Client: The target is a DUF7740 domain-containing protein from Caudoviricetes, and the binder is a nanobody. Here are the two sequences, the target's first, which may be only one domain of the protein.

Target: MKMQPEIHPMEEYIDALVTCEIAMLMARKHKEPVDKAVSLCALAQSAKCKDQRNANLFLRVAMCDFPAAMVYHFRTMLDEEISRI

Starting nanobody: EVQLVESGGGLVQAGGSLRLSCAASGSIGLIMAMGWYRQAPGKQRVVVASIMFSGITVYSNSVKGRFTISRDNAKNTVYLQMNSLKPEDTAVYYCWLRNINKEKYWGQGTQVTVSS

Predicted complex (target, then binder):
């Protein structure tokens, strides 16, 4: 894994989806609003994506499966993801 | 310790089908995603398909419509049904998983060879 070639965009998308699924599960475990957790995760991942197609897929997840994502601050979720590297 | 064991690879003629299986065992934890990479000689590893804890599936464009990923939660096993195989699908196929702690595990791979 170390010294790997440039990350394929599909791997980035898969990593983002796993992060969102974990956030959703944790929100359910702690009885927090699931749609908010998923929307925040999806919007944070869309802002992080280099590939516009992947960003659009994350936005669709946030909007299609859960009511419209409102203005959110995504730094906490991004910082948490980065700290796990 | 987590182990991933792939099976089902082999040699097949173009247009044929294969079904890959990958069984996960050990102290895995809750599986958040399972899937398949493939790597052809001299090329980068690429994602083929994955299935999420929620049931969402993701496919690369090159296999969409031809390959189907599925999961048996009771057996911690993921399957890849590969139909309409092409010589371009020739590669070593690696099973992988990610658990709730974002730990990533992968198998040793199984060779798939599609002859024309």
């Amino acid at each position: 894994m170390k010294m790997q070639p440039e990350i394929h965009p599909m791997e980035e998308y898969i990593d983002a989806l796993v992060t969102c699924e974990i956030a959703m599960l944790m929100a359910r475990k702690h009885k927090e609003p699931v749609d908010k957790a998923v929307s925040l995760c999806a919007l944070a991942q869309s802002a992080k994506c280099k590939d516009q197609r992947n960003a659009n897929l994350f936005l669709r997840v946030a909007m299609c499966d859960f009511p419209a994502a409102m203005v959110y601050h995504f730094r906490t979720m991004l910082d948490e993801e980065i700290s796990r590297i | 310790e987590v182990q991933l064991v792939e099976s089902g690879g082999g040699l097949v003629q173009a247009g044929g089908s294969l079904r890959l299986s990958c069984a996960a065992s050990g102290s895995i934890g809750l599986i958040m995603a399972m899937g398949w990479y493939r790597q052809a000689p001299g090329k980068q590893r690429v994602v083929v398909a994955s299935i999420m804890f929620s049931g969402i599936t993701v496919y690369s464009n090159s296999v969409k419509g031809r390959f189907t990923i599925s999961r048996d939660n009771a057996k911690n096993t993921v399957y890849l049904q590969m139909n309409s195989l092409k010589p371009e699908d020739t590669a070593v196929y690696y099973c992988w998983l990610r658990n709730i702690n974002k730990e990533k595990y992968w198998g040793q791979g199984t060779q798939v060879t599609v002859s024309s």

How does the starting design sit, and where do the answers come from?

Consultant: Structures and verdicts on binding alike are computed, not measured. Residues are numbered sequentially along each chain. In the model, the nanobody lies against target helices with a greasy face and an acidic edge. From CDR1, binder Met32 packs against target Glu21, Ile22 and Leu25. From CDR2, Met52 covers Ile14, Leu17 and Glu21, Phe53 reaches Leu25, Ser54 hydrogen-bonds to Glu21, and Val58 packs on Met10, Tyr13 and Ile14. From CDR3, Arg98 forms a salt bridge with target Asp15, Ile100 meets Ile22, and Lys102 hydrogen-bonds to Thr19. Framework Arg45 pairs with target Glu11.

Client: Take CDR3 first. What does Ile100Pro do?

Consultant: Predicted binding is weaker, so the starting design remains the best design so far. Ile100 packs on target Ile22, whereas the model cannot settle on how the proline mutant docks. Proline is a smaller, more rigid side chain, which may suit this greasy contact less well.

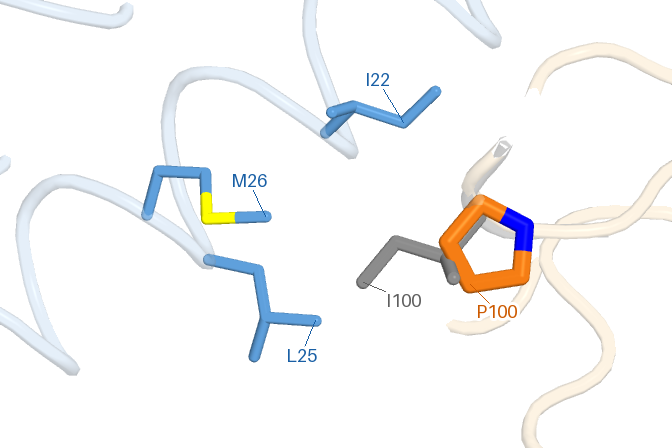
Ile100Pro beside target Ile22, Leu25 and Met26, with the old side chain gray, the new one orange and the target's residues blue. Only one of the repeated predictions is pictured each time, with dashes for its possible hydrogen bonds; the discussion ignores those that don't recur across predictions.

Client: Staying in CDR3, what about Lys102Glu?

Consultant: Predicted binding is stronger, and this mutant becomes the best design so far. The contacts don't explain why: Lys102 hydrogen-bonds to target Thr19 and packs on Thr19 and Ile22, while Glu102 only grazes both. Elsewhere, Val58 loses its packing on Met10.

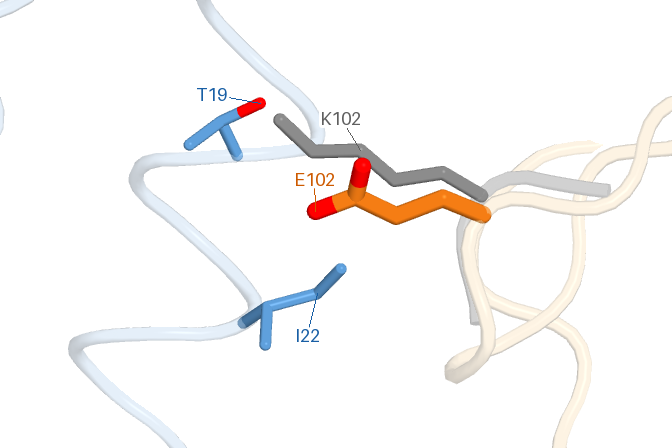
Lys102Glu beside target Thr19 and Ile22.

Client: Next, two CDR1 substitutions together: Met32Phe and Ala33Gly.

Consultant: Predicted binding is far weaker, and the pair is dropped. Met32 now packs on target Val18, Glu21, Ile22 and Leu25, while Ala33 just grazes Val18. The double mutant has no dependable docked arrangement, so there are no new contacts to compare. Phenylalanine is also greasy, but it is bulkier and more rigid than methionine and may not fit the same space. The pairing leaves the blame unassigned.

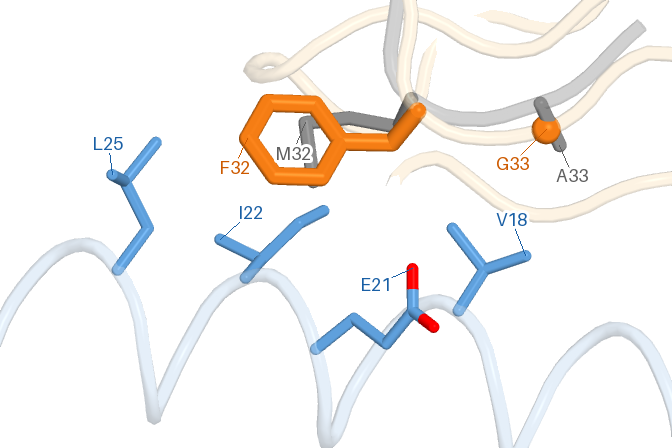
Met32Phe and Ala33Gly beside target Val18, Glu21, Ile22 and Leu25.

Client: And Leu30Ile in CDR1 with Phe53Met in CDR2?

Consultant: Predicted binding is about the same, so the pair isn't carried forward. Leu30 has only a marginal contact with target Leu25, and Ile30 has no lasting one. Phe53 packs on Leu25 and hydrogen-bonds to Glu21 through its backbone; Met53 keeps the packing but not the hydrogen bond. Both substitutions preserve greasy character, which may be why little changes.

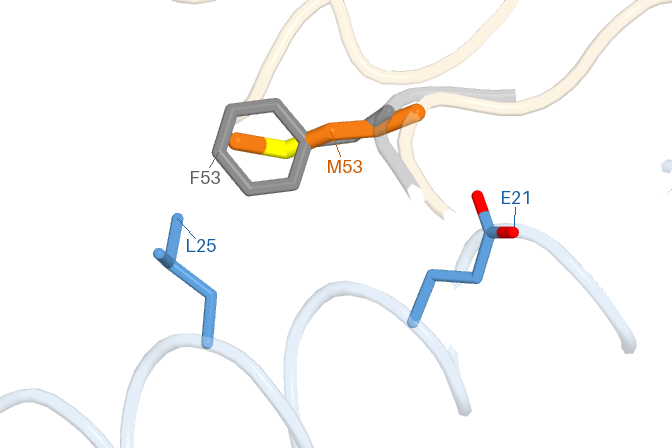
Phe53Met beside target Glu21 and Leu25.

Client: Back to position 32, with Met32Gln on its own.

Consultant: Predicted binding is far weaker, and the best design so far stands. This time the effect belongs to one substitution. Met32 packs on target Val18, Glu21, Ile22 and Leu25; with Gln32, no trustworthy placement emerges. The likely reason is polarity: glutamine pays a cost when buried among mostly greasy side chains.

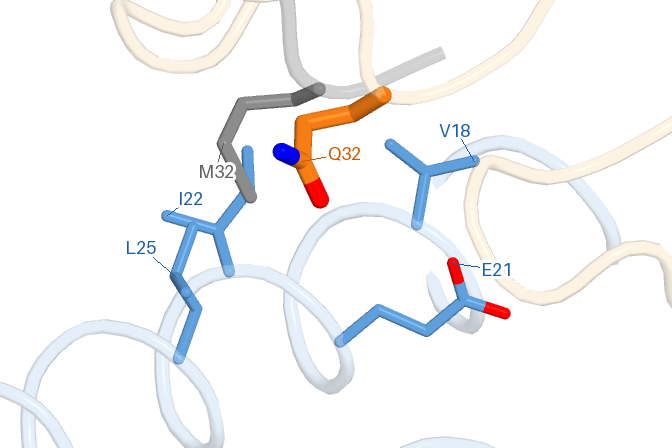
Met32Gln beside target Val18, Glu21, Ile22 and Leu25.

Client: What if Leu30Asp in CDR1 is joined by Met52Tyr in CDR2?

Consultant: Predicted binding is far weaker, so neither is kept. Leu30 lightly touches target Leu25, and Met52 packs on Leu17, Val18 and Glu21. The model gives the double mutant no clear binding position. Asp30 brings charge close to a greasy residue and Tyr52 brings a bulkier ring, so either could plausibly hurt; the result doesn't separate them.

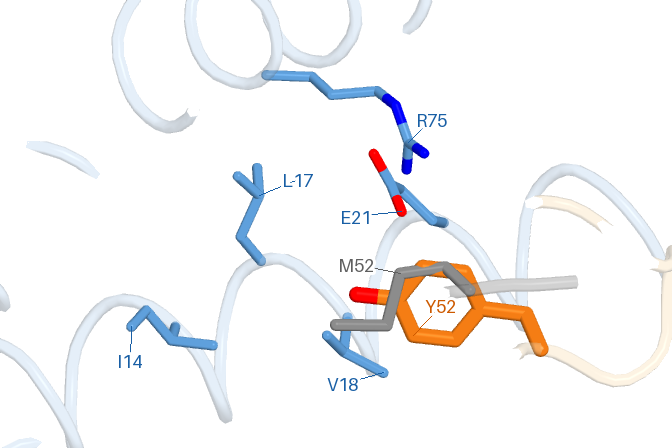
Met52Tyr beside target Ile14, Leu17, Val18, Glu21 and Arg75.

Client: Now Leu30Gly and Met32Gln, both in CDR1.

Consultant: Predicted binding is far weaker, and the best design so far is unchanged. The model again fails to place the mutant, so the packing of Met32 on target Val18, Glu21, Ile22 and Leu25 has no visible replacement. Gln32 is already harmful alone in the predictions, which probably accounts for much of this; what Gly30 adds is unclear.

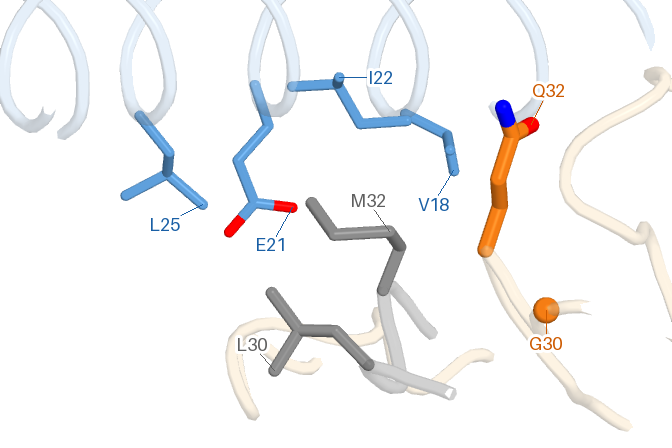
Leu30Gly and Met32Gln beside target Val18, Glu21, Ile22 and Leu25.

Client: Lysine might like the nearby Glu21. How about Met32Lys with Ile100Met in CDR3?

Consultant: Predicted binding is far weaker, and the pair is set aside. Met32 touches target Glu21 but also Val18, Ile22 and Leu25, while Ile100 packs on Ile22 and Met26. No reliable pose comes out for the mutant. One acidic neighbour may not repay placing a charge among greasy ones, though Ile100Met could contribute too.

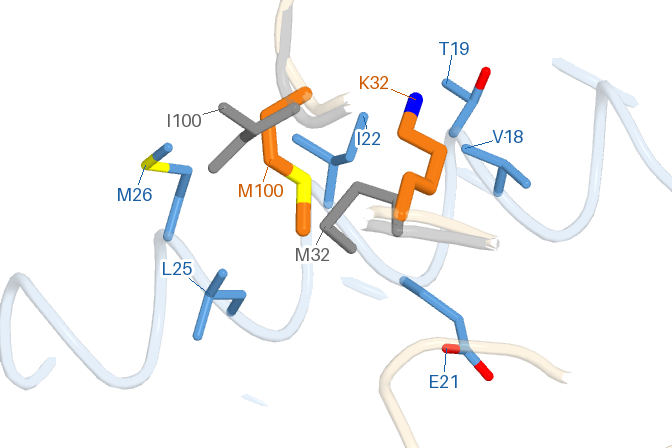
Met32Lys and Ile100Met beside target Val18, Thr19, Glu21, Ile22, Leu25 and Met26.

Client: Moving to the later part of CDR2, what do Ile56Leu and Thr57Leu do?

Consultant: Predicted binding is stronger, and both substitutions join the best design so far. Ile56 only brushes target Glu21 and Phe74, while Leu56 packs on Leu17 and Met70. Thr57 grazes Asp79, and Leu57 makes no steady contact. Nearby, Phe53 gains packing on Glu81, and the backbone of Ser54 gains a hydrogen bond to His73. The new greasy contact at 56 is the likelier source of the gain, but the pair isn't separated.

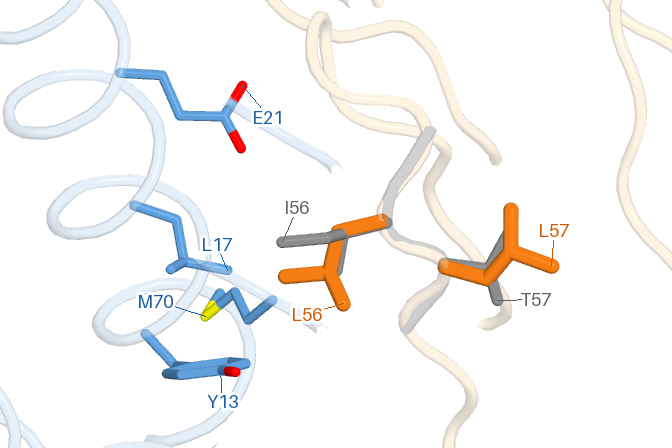
Ile56Leu and Thr57Leu beside target Tyr13, Leu17, Glu21 and Met70.

Client: In CDR1, can Leu30Arg and Ala33Pro work together?

Consultant: Predicted binding is far weaker, so the best design so far keeps Leu30 and Ala33. Leu30 now packs on target Ile85, and Arg30 finds no stable partner. Pro33 actually packs on Val18, which Ala33 barely meets, but the Ser54 backbone hydrogen bond to His73 disappears. Losing greasy contact at 30 may matter, though the two effects remain tangled.

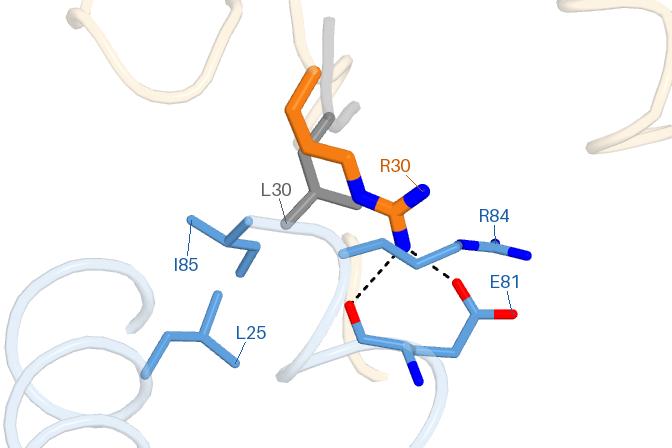
Leu30Arg beside target Leu25, Glu81, Arg84 and Ile85.

Client: Try Met32Phe again, this time with Val58Leu in CDR2.

Consultant: Predicted binding is far weaker, and neither substitution is adopted. Met32 packs on target Glu21, Ile22 and Leu25, and Val58 on Met10, Tyr13 and Ile14. The mutant's docking is unresolved. Both replacements stay greasy but change size and shape, so poor fit is a reasonable suspicion, without showing which one is at fault.

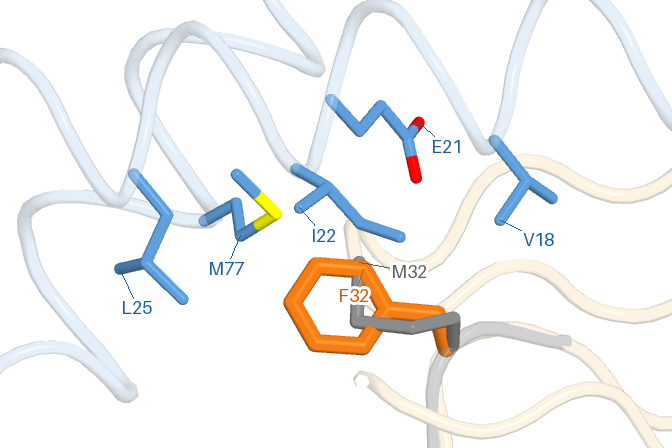
Met32Phe beside target Val18, Glu21, Ile22, Leu25 and Met77.

Client: What about Gly55Pro in CDR2 with Arg98Gly in CDR3?

Consultant: Predicted binding is far weaker, and the pair is rejected. Arg98 holds a salt bridge with target Asp15 and packs on Val18; Gly98 has no steady contact. Pro55 merely swaps a graze of His73 for one of Met77. The Ser54 hydrogen bond to His73 also goes, while Tyr37, Met52 and Ile100 pick up some packing. The lost charge pairing is the most plausible reason, although Gly55Pro isn't cleared.

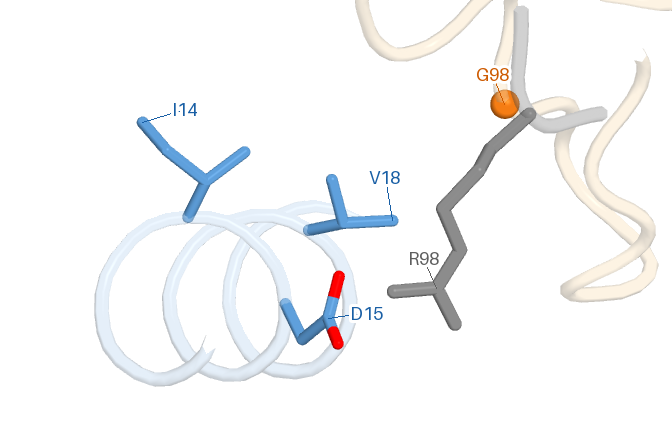
Arg98Gly beside target Ile14, Asp15 and Val18.

Client: And Ser50Gly in CDR2 with Glu103Asp in CDR3?

Consultant: Predicted binding is stronger, and this mutant becomes the best design so far. The direct contacts don't account for it: Ser50 packs on target Ile14 and Gly50 does not, while position 103 has no steady contact before or after. Around them, Met32 gains Val18, Met52 gains Glu21, and Phe53 trades Glu81 for Phe74. Neither substitution can claim the credit alone.

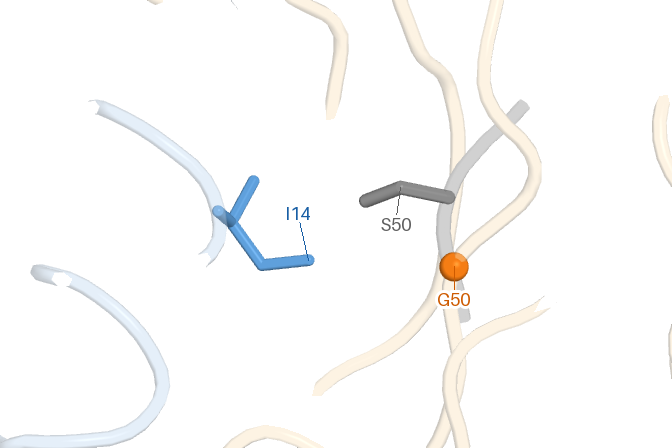
Ser50Gly beside target Ile14.

Client: Does position 56 accept a charge, as in Leu56Glu?

Consultant: Predicted binding is weaker, so Leu56 stays. It packs on target Leu17 and Met70. Glu56 instead hydrogen-bonds to Tyr13 but lies close to Glu21, and two negative charges repel, which likely offsets that bond. Phe53 also shifts, gaining Leu78 and Glu81 and losing Met77.

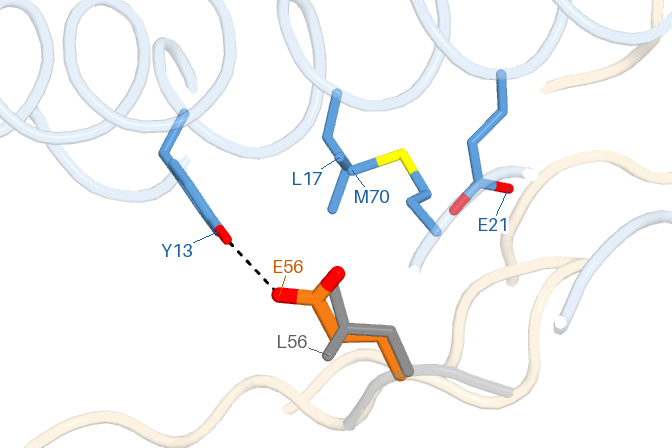
Leu56Glu beside target Tyr13, Leu17, Glu21 and Met70.

Client: Still in CDR2, how do Ser54Leu and Val58Gly fare together?

Consultant: Predicted binding is far weaker, and the best design so far holds. Ser54 hydrogen-bonds to target Glu21 through both backbone and side chain; Leu54 keeps only the backbone bond, while packing on Glu21, Met24 and Met77. Val58 packs on Tyr13 and Ile14, but Gly58 barely meets Met10. The whole pose shifts as well. Glycine's missing side chain and leucine's missing polar group could each contribute.

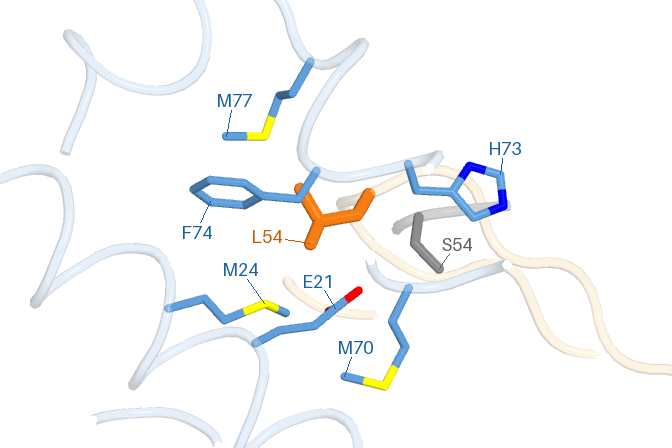
Ser54Leu beside target Glu21, Met24, Met70, His73, Phe74 and Met77.

Client: Then Val58Leu, with Ile100Gln in CDR3?

Consultant: Predicted binding is far weaker, and both are left out. Leu58 touches more of the target than Val58 does, adding Met10 and Leu17 to Tyr13 and Ile14. Gln100, however, only skims Ile22, where Ile100 packs on Ile22 and Met26. A polar side chain in that greasy spot is the likelier problem, but the pairing keeps this uncertain.

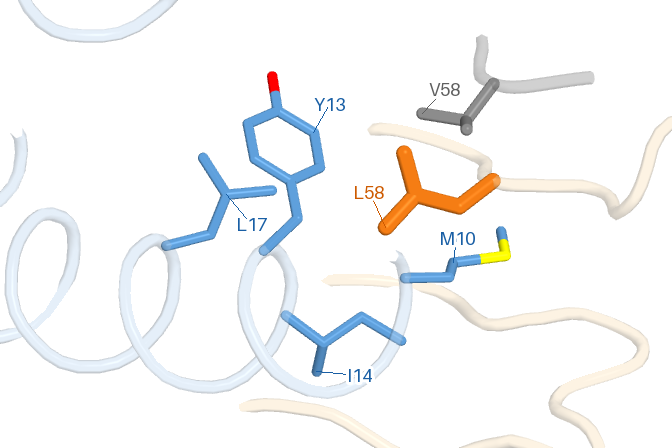
Val58Leu beside target Met10, Tyr13, Ile14 and Leu17.

Client: Finally, Met52Lys in CDR2 with Arg98Tyr in CDR3?

Consultant: Predicted binding is far weaker, so the best design so far is unchanged. Met52 packs on target Leu17, Val18 and Glu21, and Arg98 pairs with Asp15 and packs on Val18. The model finds no convincing pose for the mutant. Tyrosine cannot replace arginine's positive charge, and lysine puts charge beside greasy residues; which matters more is unknown.

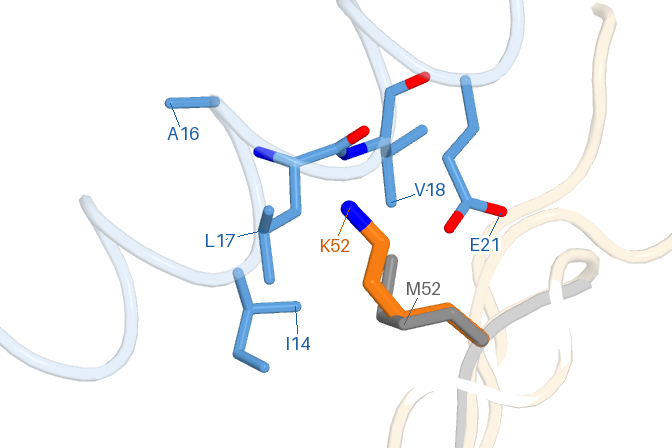
Met52Lys beside target Ile14, Ala16, Leu17, Val18 and Glu21.

Client: So which design comes out on top?

Consultant: The one carrying Lys102Glu, Ile56Leu, Thr57Leu, Ser50Gly and Glu103Asp. Its predicted binding is far stronger than the starting design's, and its modelled interface is moderately confident. In that final model, Glu102 does hydrogen-bond to target Thr19.

Final design: EVQLVESGGGLVQAGGSLRLSCAASGSIGLIMAMGWYRQAPGKQRVVVAGIMFSGLLVYSNSVKGRFTISRDNAKNTVYLQMNSLKPEDTAVYYCWLRNINEDKYWGQGTQVTVSS

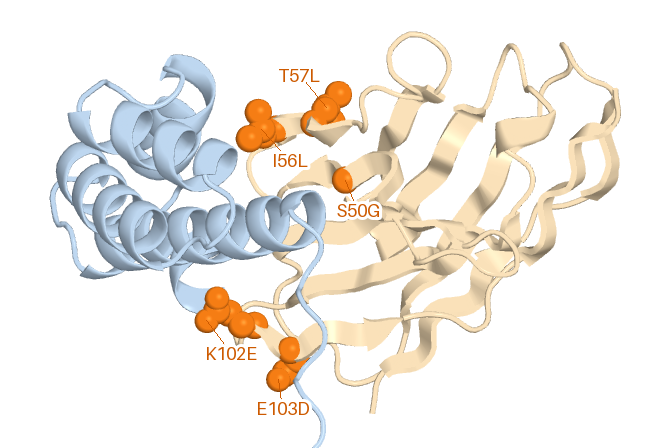
The whole final complex, with the target pale blue, the binder pale orange and the side chains that differ from the start as orange spheres.

Client: What does this target want from a binder?

Consultant: The predictions favor a greasy centre with a few well-placed polar contacts. Methionine at 32 is the firmest requirement, facing target Val18, Glu21, Ile22 and Leu25: glutamine fails there alone, and phenylalanine and lysine fail in combinations. Leucine at 56 suits Leu17 and Met70 better than glutamate does. Isoleucine at 100 suits Ile22 and Met26; proline alone weakens predicted binding, and methionine and glutamine appear only in losing pairs.

More tentatively, because the evidence comes from paired substitutions, keep Met52, Val58 and Ser54, and keep Arg98 for its charge pairing with Asp15. Position 30 seems to tolerate isoleucine, and 53 methionine, but aspartate, glycine and arginine at 30 all occur in losing pairs. Glutamate at 102 is favored over lysine, and Gly50 with Asp103 is favored as a pair, though contacts explain neither. Above all, avoid putting polar or charged side chains into the greasy centre for the sake of a single polar neighbour.